# Mutating a nanobody against a Clostridium guanylate cyclase domain-containing protein

The surface covered by this nanobody was mostly helical, a hydrophobic patch bordered by glutamates. It belongs to a guanylate cyclase domain-containing protein from Clostridium, and the sequence used may be just one domain.

Target sequence: MKNYTALIIDLKRSRSYSVEDRNSIQNFIITVIEELNEVFSGSLAKNVEFSGGDEVQGLFLTPEAAYLYFRMFCMLIFPVEIRAGIGVGEWL

Starting nanobody: QVQLVESGGGLVRTGGSLRLSCAASGSSSSSRYMKWYRQAPGLQREWIATINSEGFTLYASSVEGRFTGSRENEETVYLYLNNLEPEDTAVYYCEVIVLRTFKSYWGQGTQVTVSS

Modelled complex:
């Protein structure tokens, strides 16, 4: 009996940081996602990607992998504020 | 193992400039993220900038427009400190995060002193 784990992250704007130009934060985060997807390739059922606006999401084979990805993501993009949800489901 | 050496600190007058460097040596085939921090006497360590593996950089609001990060190559990044003020006096530290292992390494720090 196996479940997939979804990770959904909403990026929040904050005044505690800035970027060098208008596209820099998106490019910064795209790079983080691409590299983490490669590191976690054996643990992903669906690669993490932008799903619209400031939201990213992906599917993981285990909750442990989703949590670790989330922790690494947060550490690499600090201090970009985020809200995240992690959910386990049987059909994803 | 990864070893870091920060350099480029020194004594400078208000309004002056310095270039700090962080050189990370050691065997690694993984992407590296470099983070700059500073710690002034009696204060908590403060994050200043993150330079990702492609050179895109995030900055703390306190240094925006005055400090610029850049990546020379996989091993070396710079932090250009411009329009320095006495409040910028601190030990500046570099942290390297190696993505594949999720391990971080720290240098010994380089002192920046800004005189009025």
């Amino acid at each position: 009996m196996k479940n997939y784990t979804a990770l959904i992250i909403d990026l929040k704007r904050s005044r505690s940081y800035s970027v060098e130009d208008r596209n820099s934060i998106q490019n910064f985060i795209i790079t983080v996602i691409e590299e983490l997807n490669e590191v976690f390739s054996g643990s992903l059922a669906k690669n993490v990607e932008f799903s619209g606006g400031d939201e990213v999401q992906g599917l993981f084979l285990t909750p442990e992998a989703a949590y670790l990805y989330f922790r690494m993501f947060c550490m690499l993009i600090f201090p970009v504020e985020i809200r995240a949800g992690i959910g386990v489901g049987e059909w994803l | 193992q990864v070893q870091l050496v920060e350099s480029g600190g020194g004594l400078v007058r208000t309004g002056g400039s310095l270039r700090l460097s962080c050189a990370a040596s050691g065997s690694s085939s993984s992407s590296r993220y470099m983070k700059w921090y500073r710690q002034a006497p009696g204060l908590q360590r403060e994050w200043i900038a993150t330079i990702n593996s492609e050179g895109f950089t995030l900055y703390a609001s306190s240094v925006e427009g005055r400090f610029t990060g850049s990546r020379e190559n996989e091993e070396t990044v710079y932090l250009y400190l411009n329009n320095l003020e006495p409040e910028d006096t601190a030990v500046y530290y570099c942290e390297v995060i190696v993505l594949r292992t999720f391990k971080s390494y720290w240098g010994q720090g380089t002192q920046v002193t800004v005189s009025s």

Residues are numbered sequentially along each chain, without an antibody numbering scheme. Nothing was measured: every structure was predicted, and every effect on binding was judged by computation from the modelled interface.

At the start, the nanobody's CDR1 hydrogen-bonded to target Glu35, CDR2 gathered around target Phe28, and CDR3 lay against target Met72, Met75 and Leu76. Each step mutated the best nanobody so far, the incumbent, and was compared with it.

Step 1. Y33Q, F56E, Y59F and L99N together were predicted to be harmful. In CDR1, Tyr33 had rested on target Phe28, Val32 and Leu76 while hydrogen-bonding to Glu35. Glutamine kept the Phe28 contact and bonded to the Leu76 backbone, but the nanobody docked differently, with the other mutated residues all changing partners. Replacing several large, largely nonpolar side chains with polar ones probably undermined the original fit.

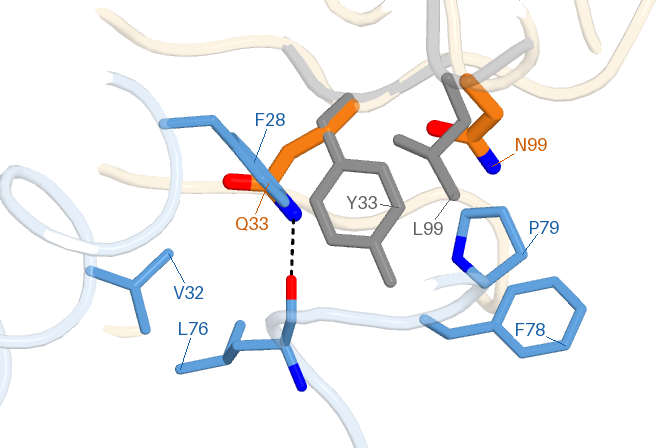
Y33Q and L99N near target Phe28, Leu76 and Pro79, with the old binder laid onto the new pose (old side chains gray, new orange, target blue). Only one of the repeated predictions is pictured each time, with dashes for its possible hydrogen bonds; some don't hold up in repeat predictions, and the text doesn't count them.

Step 2. F56S and T57V, both in CDR2, were predicted to be harmless, though no improvement, so the starting design stayed. Phe56 had leaned on target Asn27 and Phe28, whereas serine only grazed Phe28, and position 57 remained marginal. The aromatic ring therefore seemed dispensable.

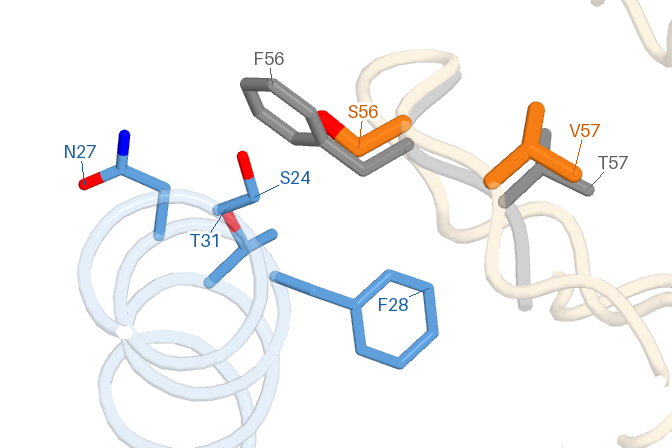
F56S and T57V beside target Ser24, Asn27 and Phe28.

Step 3. S31M and N52S brought a predicted gain and were carried forward. In CDR1, Met31 traded serine's hydrogen bond to target Glu35 for packing against Glu38. In CDR2, Ser52 stayed against target Phe28 but gave up asparagine's backbone hydrogen bond and Thr31 contact. Nanobody Lys35 added bonds to the backbone of target Leu76 and Phe78. The loops may have settled more snugly, but neither mutation was tested alone.

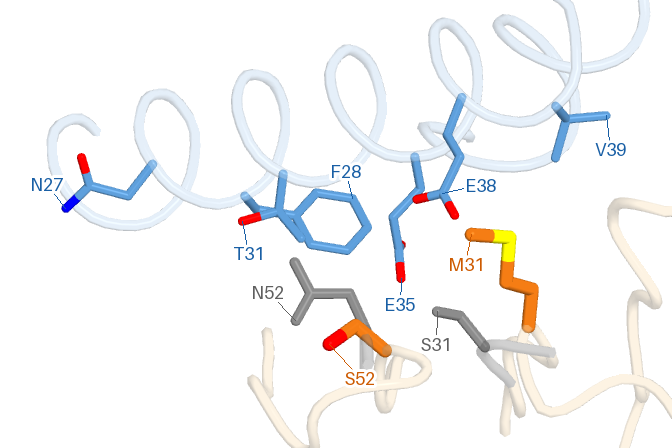
N52S and S31M with target Phe28, Thr31, Glu35 and Glu38.

Step 4. With S53P and T57V, predicted affinity fell. Ser53 in CDR2 had hydrogen-bonded to target Glu35; proline, which has no donor, merely rested against it. Position 57 made no steady contact before or after, making the lost bond the likelier cause.

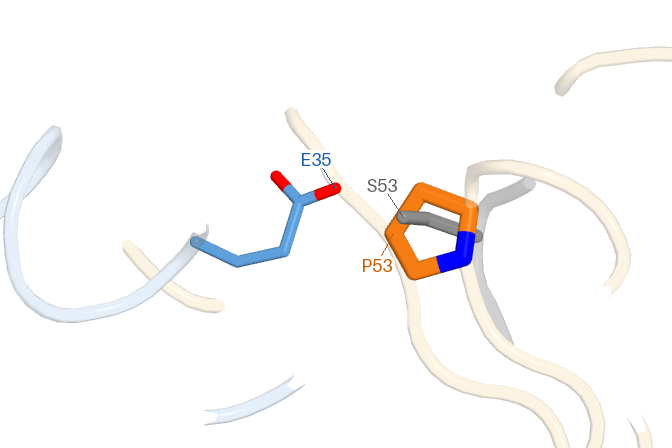
S53P next to target Glu35.

Step 5. Y33K, E54D, L99W and R100S produced a large predicted loss. Nanobody Tyr33 and Leu99 had both covered hydrophobic surface, including target Leu76, where a charge or a much bulkier ring might fit poorly. The variant could not be placed reliably, however, so there were no new contacts to interpret.

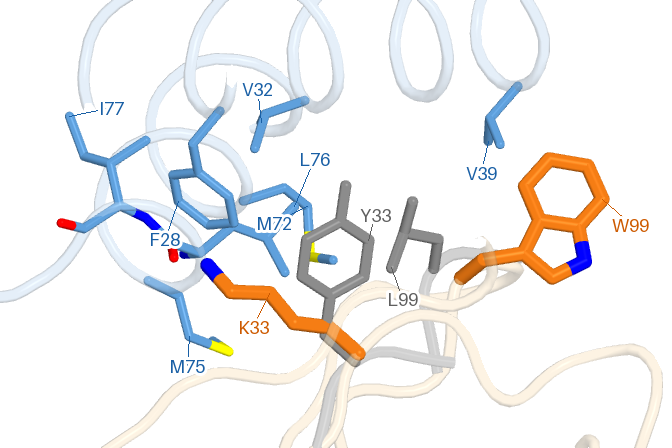
Y33K and L99W laid onto the earlier pose, near target Phe28, Val32 and Leu76.

Step 6. The variant with K35L, L58I, Y59W and F102L was inferior by the score. Lys35 in CDR1 had donated hydrogen bonds to the backbone of target Met75, Leu76 and Phe78, which a leucine side chain cannot do. Nanobody Ile58 exchanged target Ile25 for Pro79, Leu102 lost target Val39, and Trp59 found no lasting partner. The missing backbone bonds were a plausible cause.

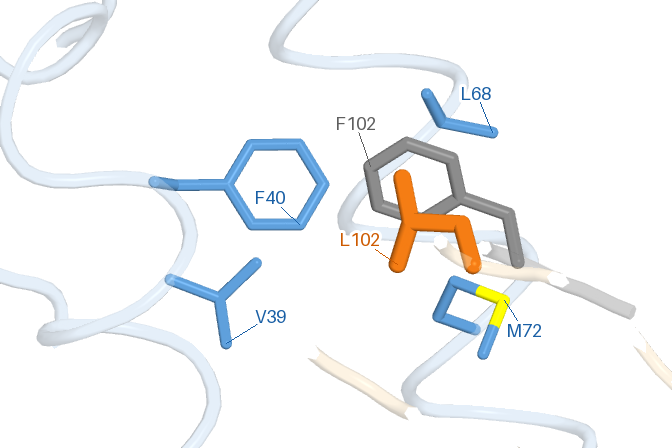
F102L among target Val39, Phe40, Leu68 and Met72.

Step 7. S53R, F56N, E95Q and F102H left predicted affinity about level and were not kept. Arg53 replaced serine's hydrogen bond to target Glu35 with a salt bridge, apparently a fair substitute. In CDR3, His102 still met target Phe40, Leu68 and Met72. Asn56 picked up target Phe28, while position 95 remained peripheral.

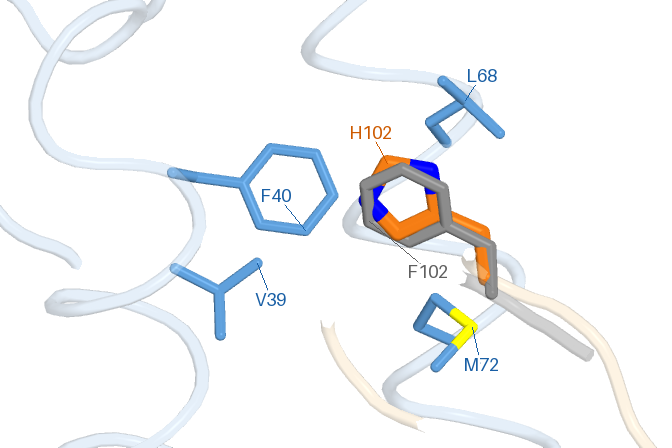
F102H among target Val39, Phe40, Leu68 and Met72.

Step 8. K35R, F56M, L99H and S104T were neutral by the score, and the incumbent stood. Arg35 left the target backbone for a salt bridge with target Glu35, Met56 took up the target's Met72, Met75 and Leu76, and His99 moved to target Pro79. Thr104 had no steady partner. This was a different binding pose, so it said little about tolerance within the old one.

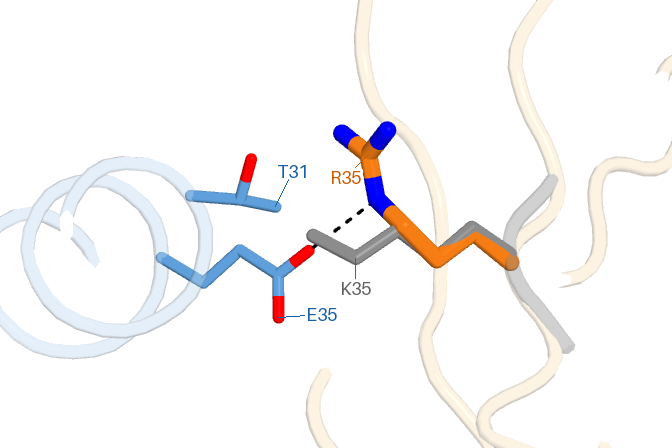
K35R near target Thr31 and Glu35, with the old binder laid onto the new pose.

Step 9. Pairing S53P with V98I gave a predicted loss. Proline again removed the hydrogen bond to target Glu35, whereas position 98 in CDR3 lost only a glancing contact with target Met72. The same outcome with a different companion mutation strengthened the case against proline, whether through the missing donor or a constrained loop.

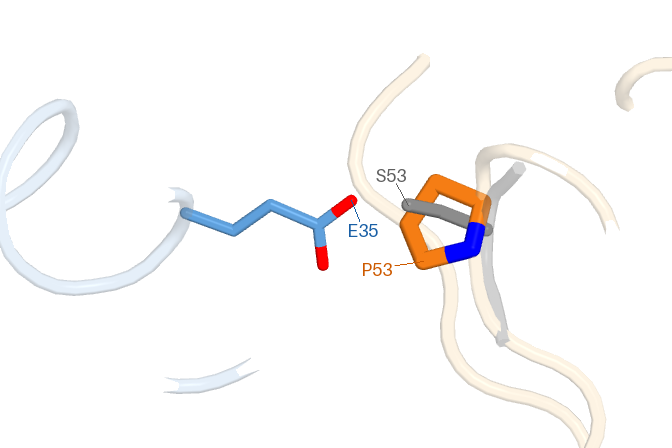
S53P facing target Glu35.

Step 10. With E54R, F56G, T57V and F102R, predicted affinity rose, and this variant became the incumbent. Glu54 in CDR2 had sat near the like charge of target Glu35. Arginine instead formed salt bridges with target Glu34 and Glu35 and lay against Thr31. Gly56 and Val57 only brushed the surface, while Arg102 kept target Phe40 and Met72 but lost Val39 and Leu68. Turning repulsion into attraction was the likeliest explanation, although no variant isolated it.

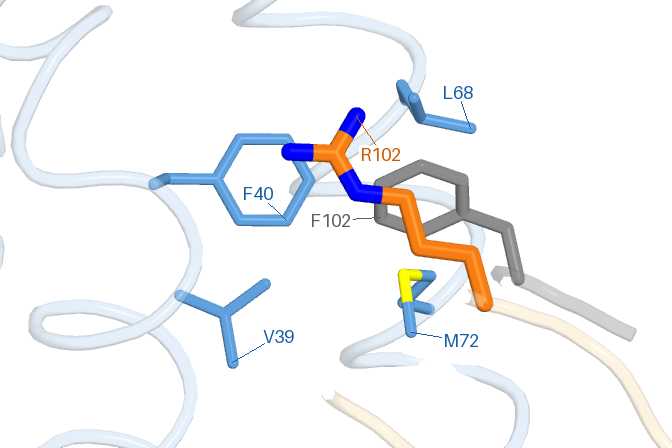
F102R with target Val39, Phe40, Leu68 and Met72.

Step 11. M31L, Y33R, G56N and V57A were predicted to be very harmful. Arg33 made a salt bridge to target Glu35 but abandoned tyrosine's hydrophobic contacts, and nanobody Arg54 lost its own bridge to that glutamate. Leu31 no longer held target Glu35 or Glu38, and positions 56 and 57 stayed marginal. The new charge pair apparently could not repay the lost packing.

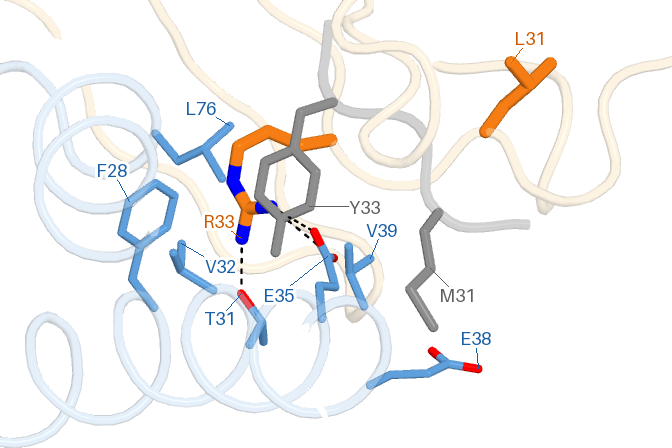
Y33R and M31L near target Phe28, Glu35 and Glu38.

Step 12. Y33D, T50S, R54L and L99Y sent predicted affinity down sharply. The pose shifted, and neither Asp33 nor Ser50 kept a steady contact, although both predecessors had touched target Phe28. Leu54 lay against target Glu35 without arginine's salt bridges, and Tyr99 moved from target Met72 and Leu76 to Val39. Losing packing and charge pairing together probably explained the size of the drop.

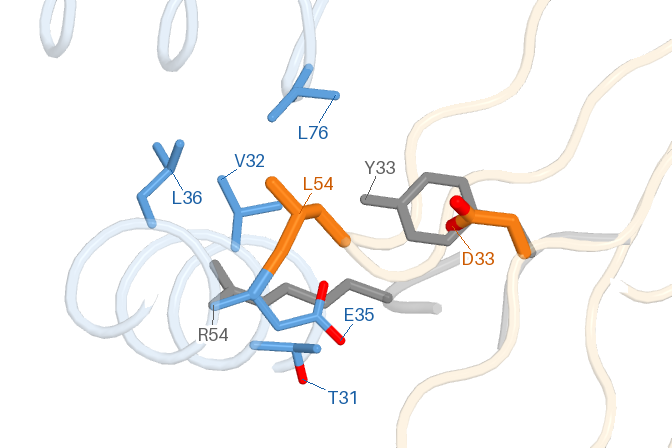
R54L and Y33D near target Thr31, Glu35 and Leu76, with the old binder laid onto the new pose.

Step 13. The combination of Y33T and S53P was far inferior by the score. Thr33 still bonded to target Glu35 and touched Leu76, but no longer reached Phe28 or Val32. Pro53 lost serine's hydrogen bond, and in the shifted pose Arg54 lost its bridge to target Glu35. A hydroxyl without the ring may be insufficient, though proline had accompanied losses before.

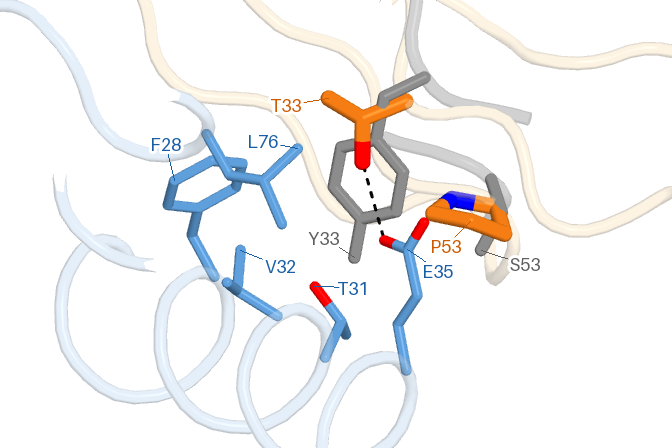
Y33T and S53P with target Phe28, Val32 and Glu35.

Step 14. Y33F, I51L, S52G and L99K led to a large predicted loss. Phe33 preserved the ring's packing but could not hydrogen-bond to target Glu35. Lys99 left target Leu76 and brought a charged side chain against Val39 and Met72. Nanobody positions 51 and 52 drew back from target Phe28 as the pose shifted. The tyrosine hydroxyl may matter, but the other mutations could equally be responsible.

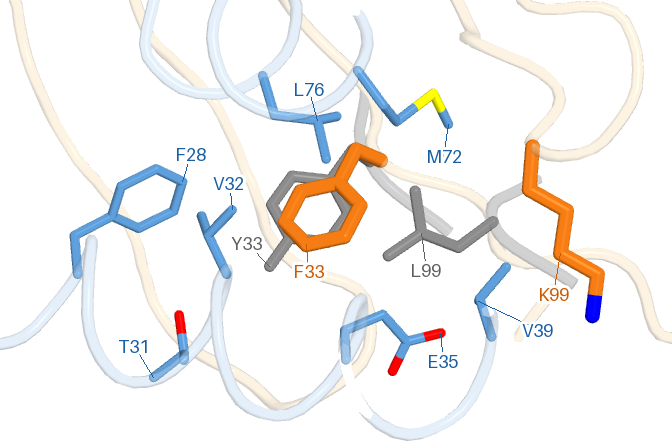
Y33F and L99K near target Glu35, Val39, Met72 and Leu76.

Step 15. After Y33R, S52T, L58A and L99I, predicted affinity fell steeply. Arg33 bonded to target Thr31 and the Phe28 backbone, leaving Glu35 and Leu76. Thr52 stayed on target Phe28, while the short Ala58 lost target Ile25 and Ile77. The pose shifted, and nanobody Met31 and Ser53 lost their hold on the acidic edge. Ile99 touched more of the target than leucine had, evidently without compensating.

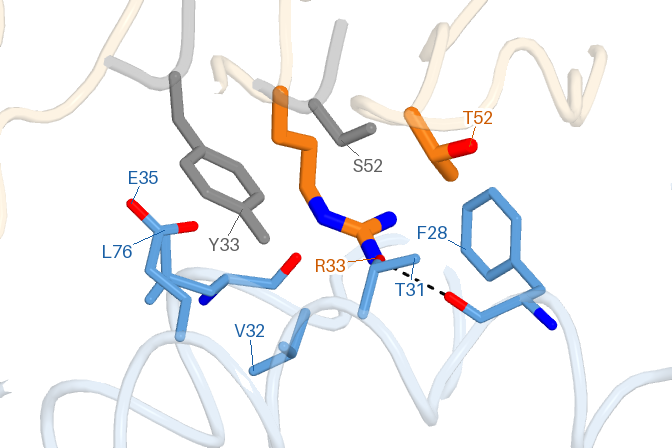
Y33R and S52T beside target Phe28, Thr31 and Val32.

Step 16. Y33D and R54L were predicted to be harmful. Asp33 kept target Leu76 but placed a negative charge near Glu35, and Leu54 touched target Glu34 and Glu35 without pairing their charges. The loss was smaller than in step 12, suggesting that T50S, L99Y or both had added damage there.

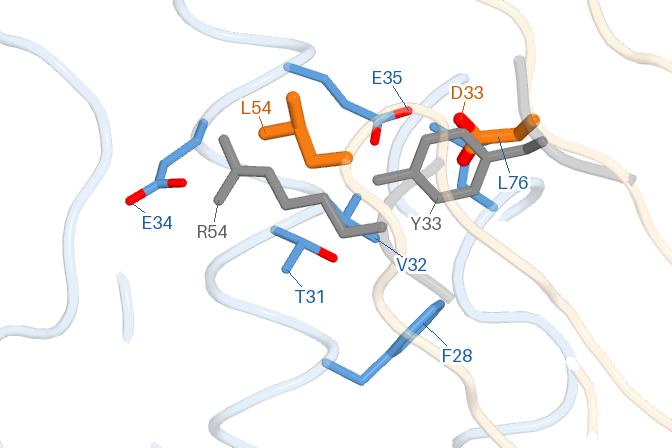
Y33D and R54L with target Glu34, Glu35 and Leu76.

The best design came from step 10 and carried S31M, N52S, E54R, F56G, T57V and F102R. It was far superior to the start by the score, with a confidently predicted interface.

Final nanobody: QVQLVESGGGLVRTGGSLRLSCAASGSSSSMRYMKWYRQAPGLQREWIATISSRGGVLYASSVEGRFTGSRENEETVYLYLNNLEPEDTAVYYCEVIVLRTRKSYWGQGTQVTVSS

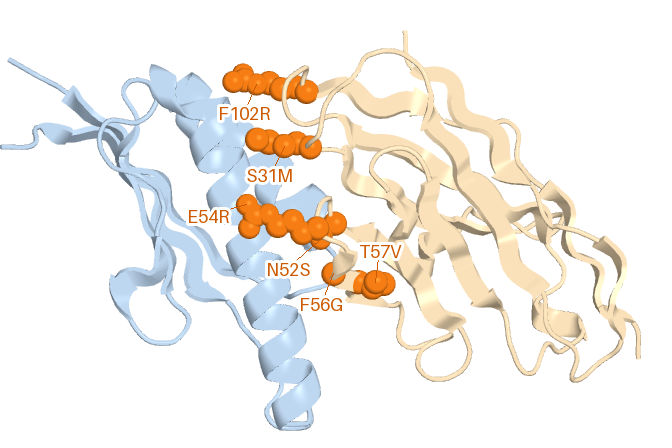
The final complex, with the target pale blue, the nanobody pale orange and side chains that differ from the start as orange spheres.

The predictions favored a binder that covers the hydrophobic patch while offering donors and positive charge to its acidic edge. Nanobody Tyr33 linked the two regions, with its ring on target Phe28, Val32 and Leu76 and a hydrogen bond to Glu35. Every variant replacing it fared worse, although none changed it alone. At the edge, the favored binder had arginine at 54, a donor such as serine at 53 and methionine at 31. Over the patch, it kept leucines at 58 and 99, supported by Trp47, Thr50, Ser52 and Ile97, with Lys35 bonding to the target backbone. Binder positions 56, 57 and 102 appeared more permissive.

The predictions argued against proline at 53, acidic side chains near target Glu35, and giving up central hydrophobic packing for a new polar contact.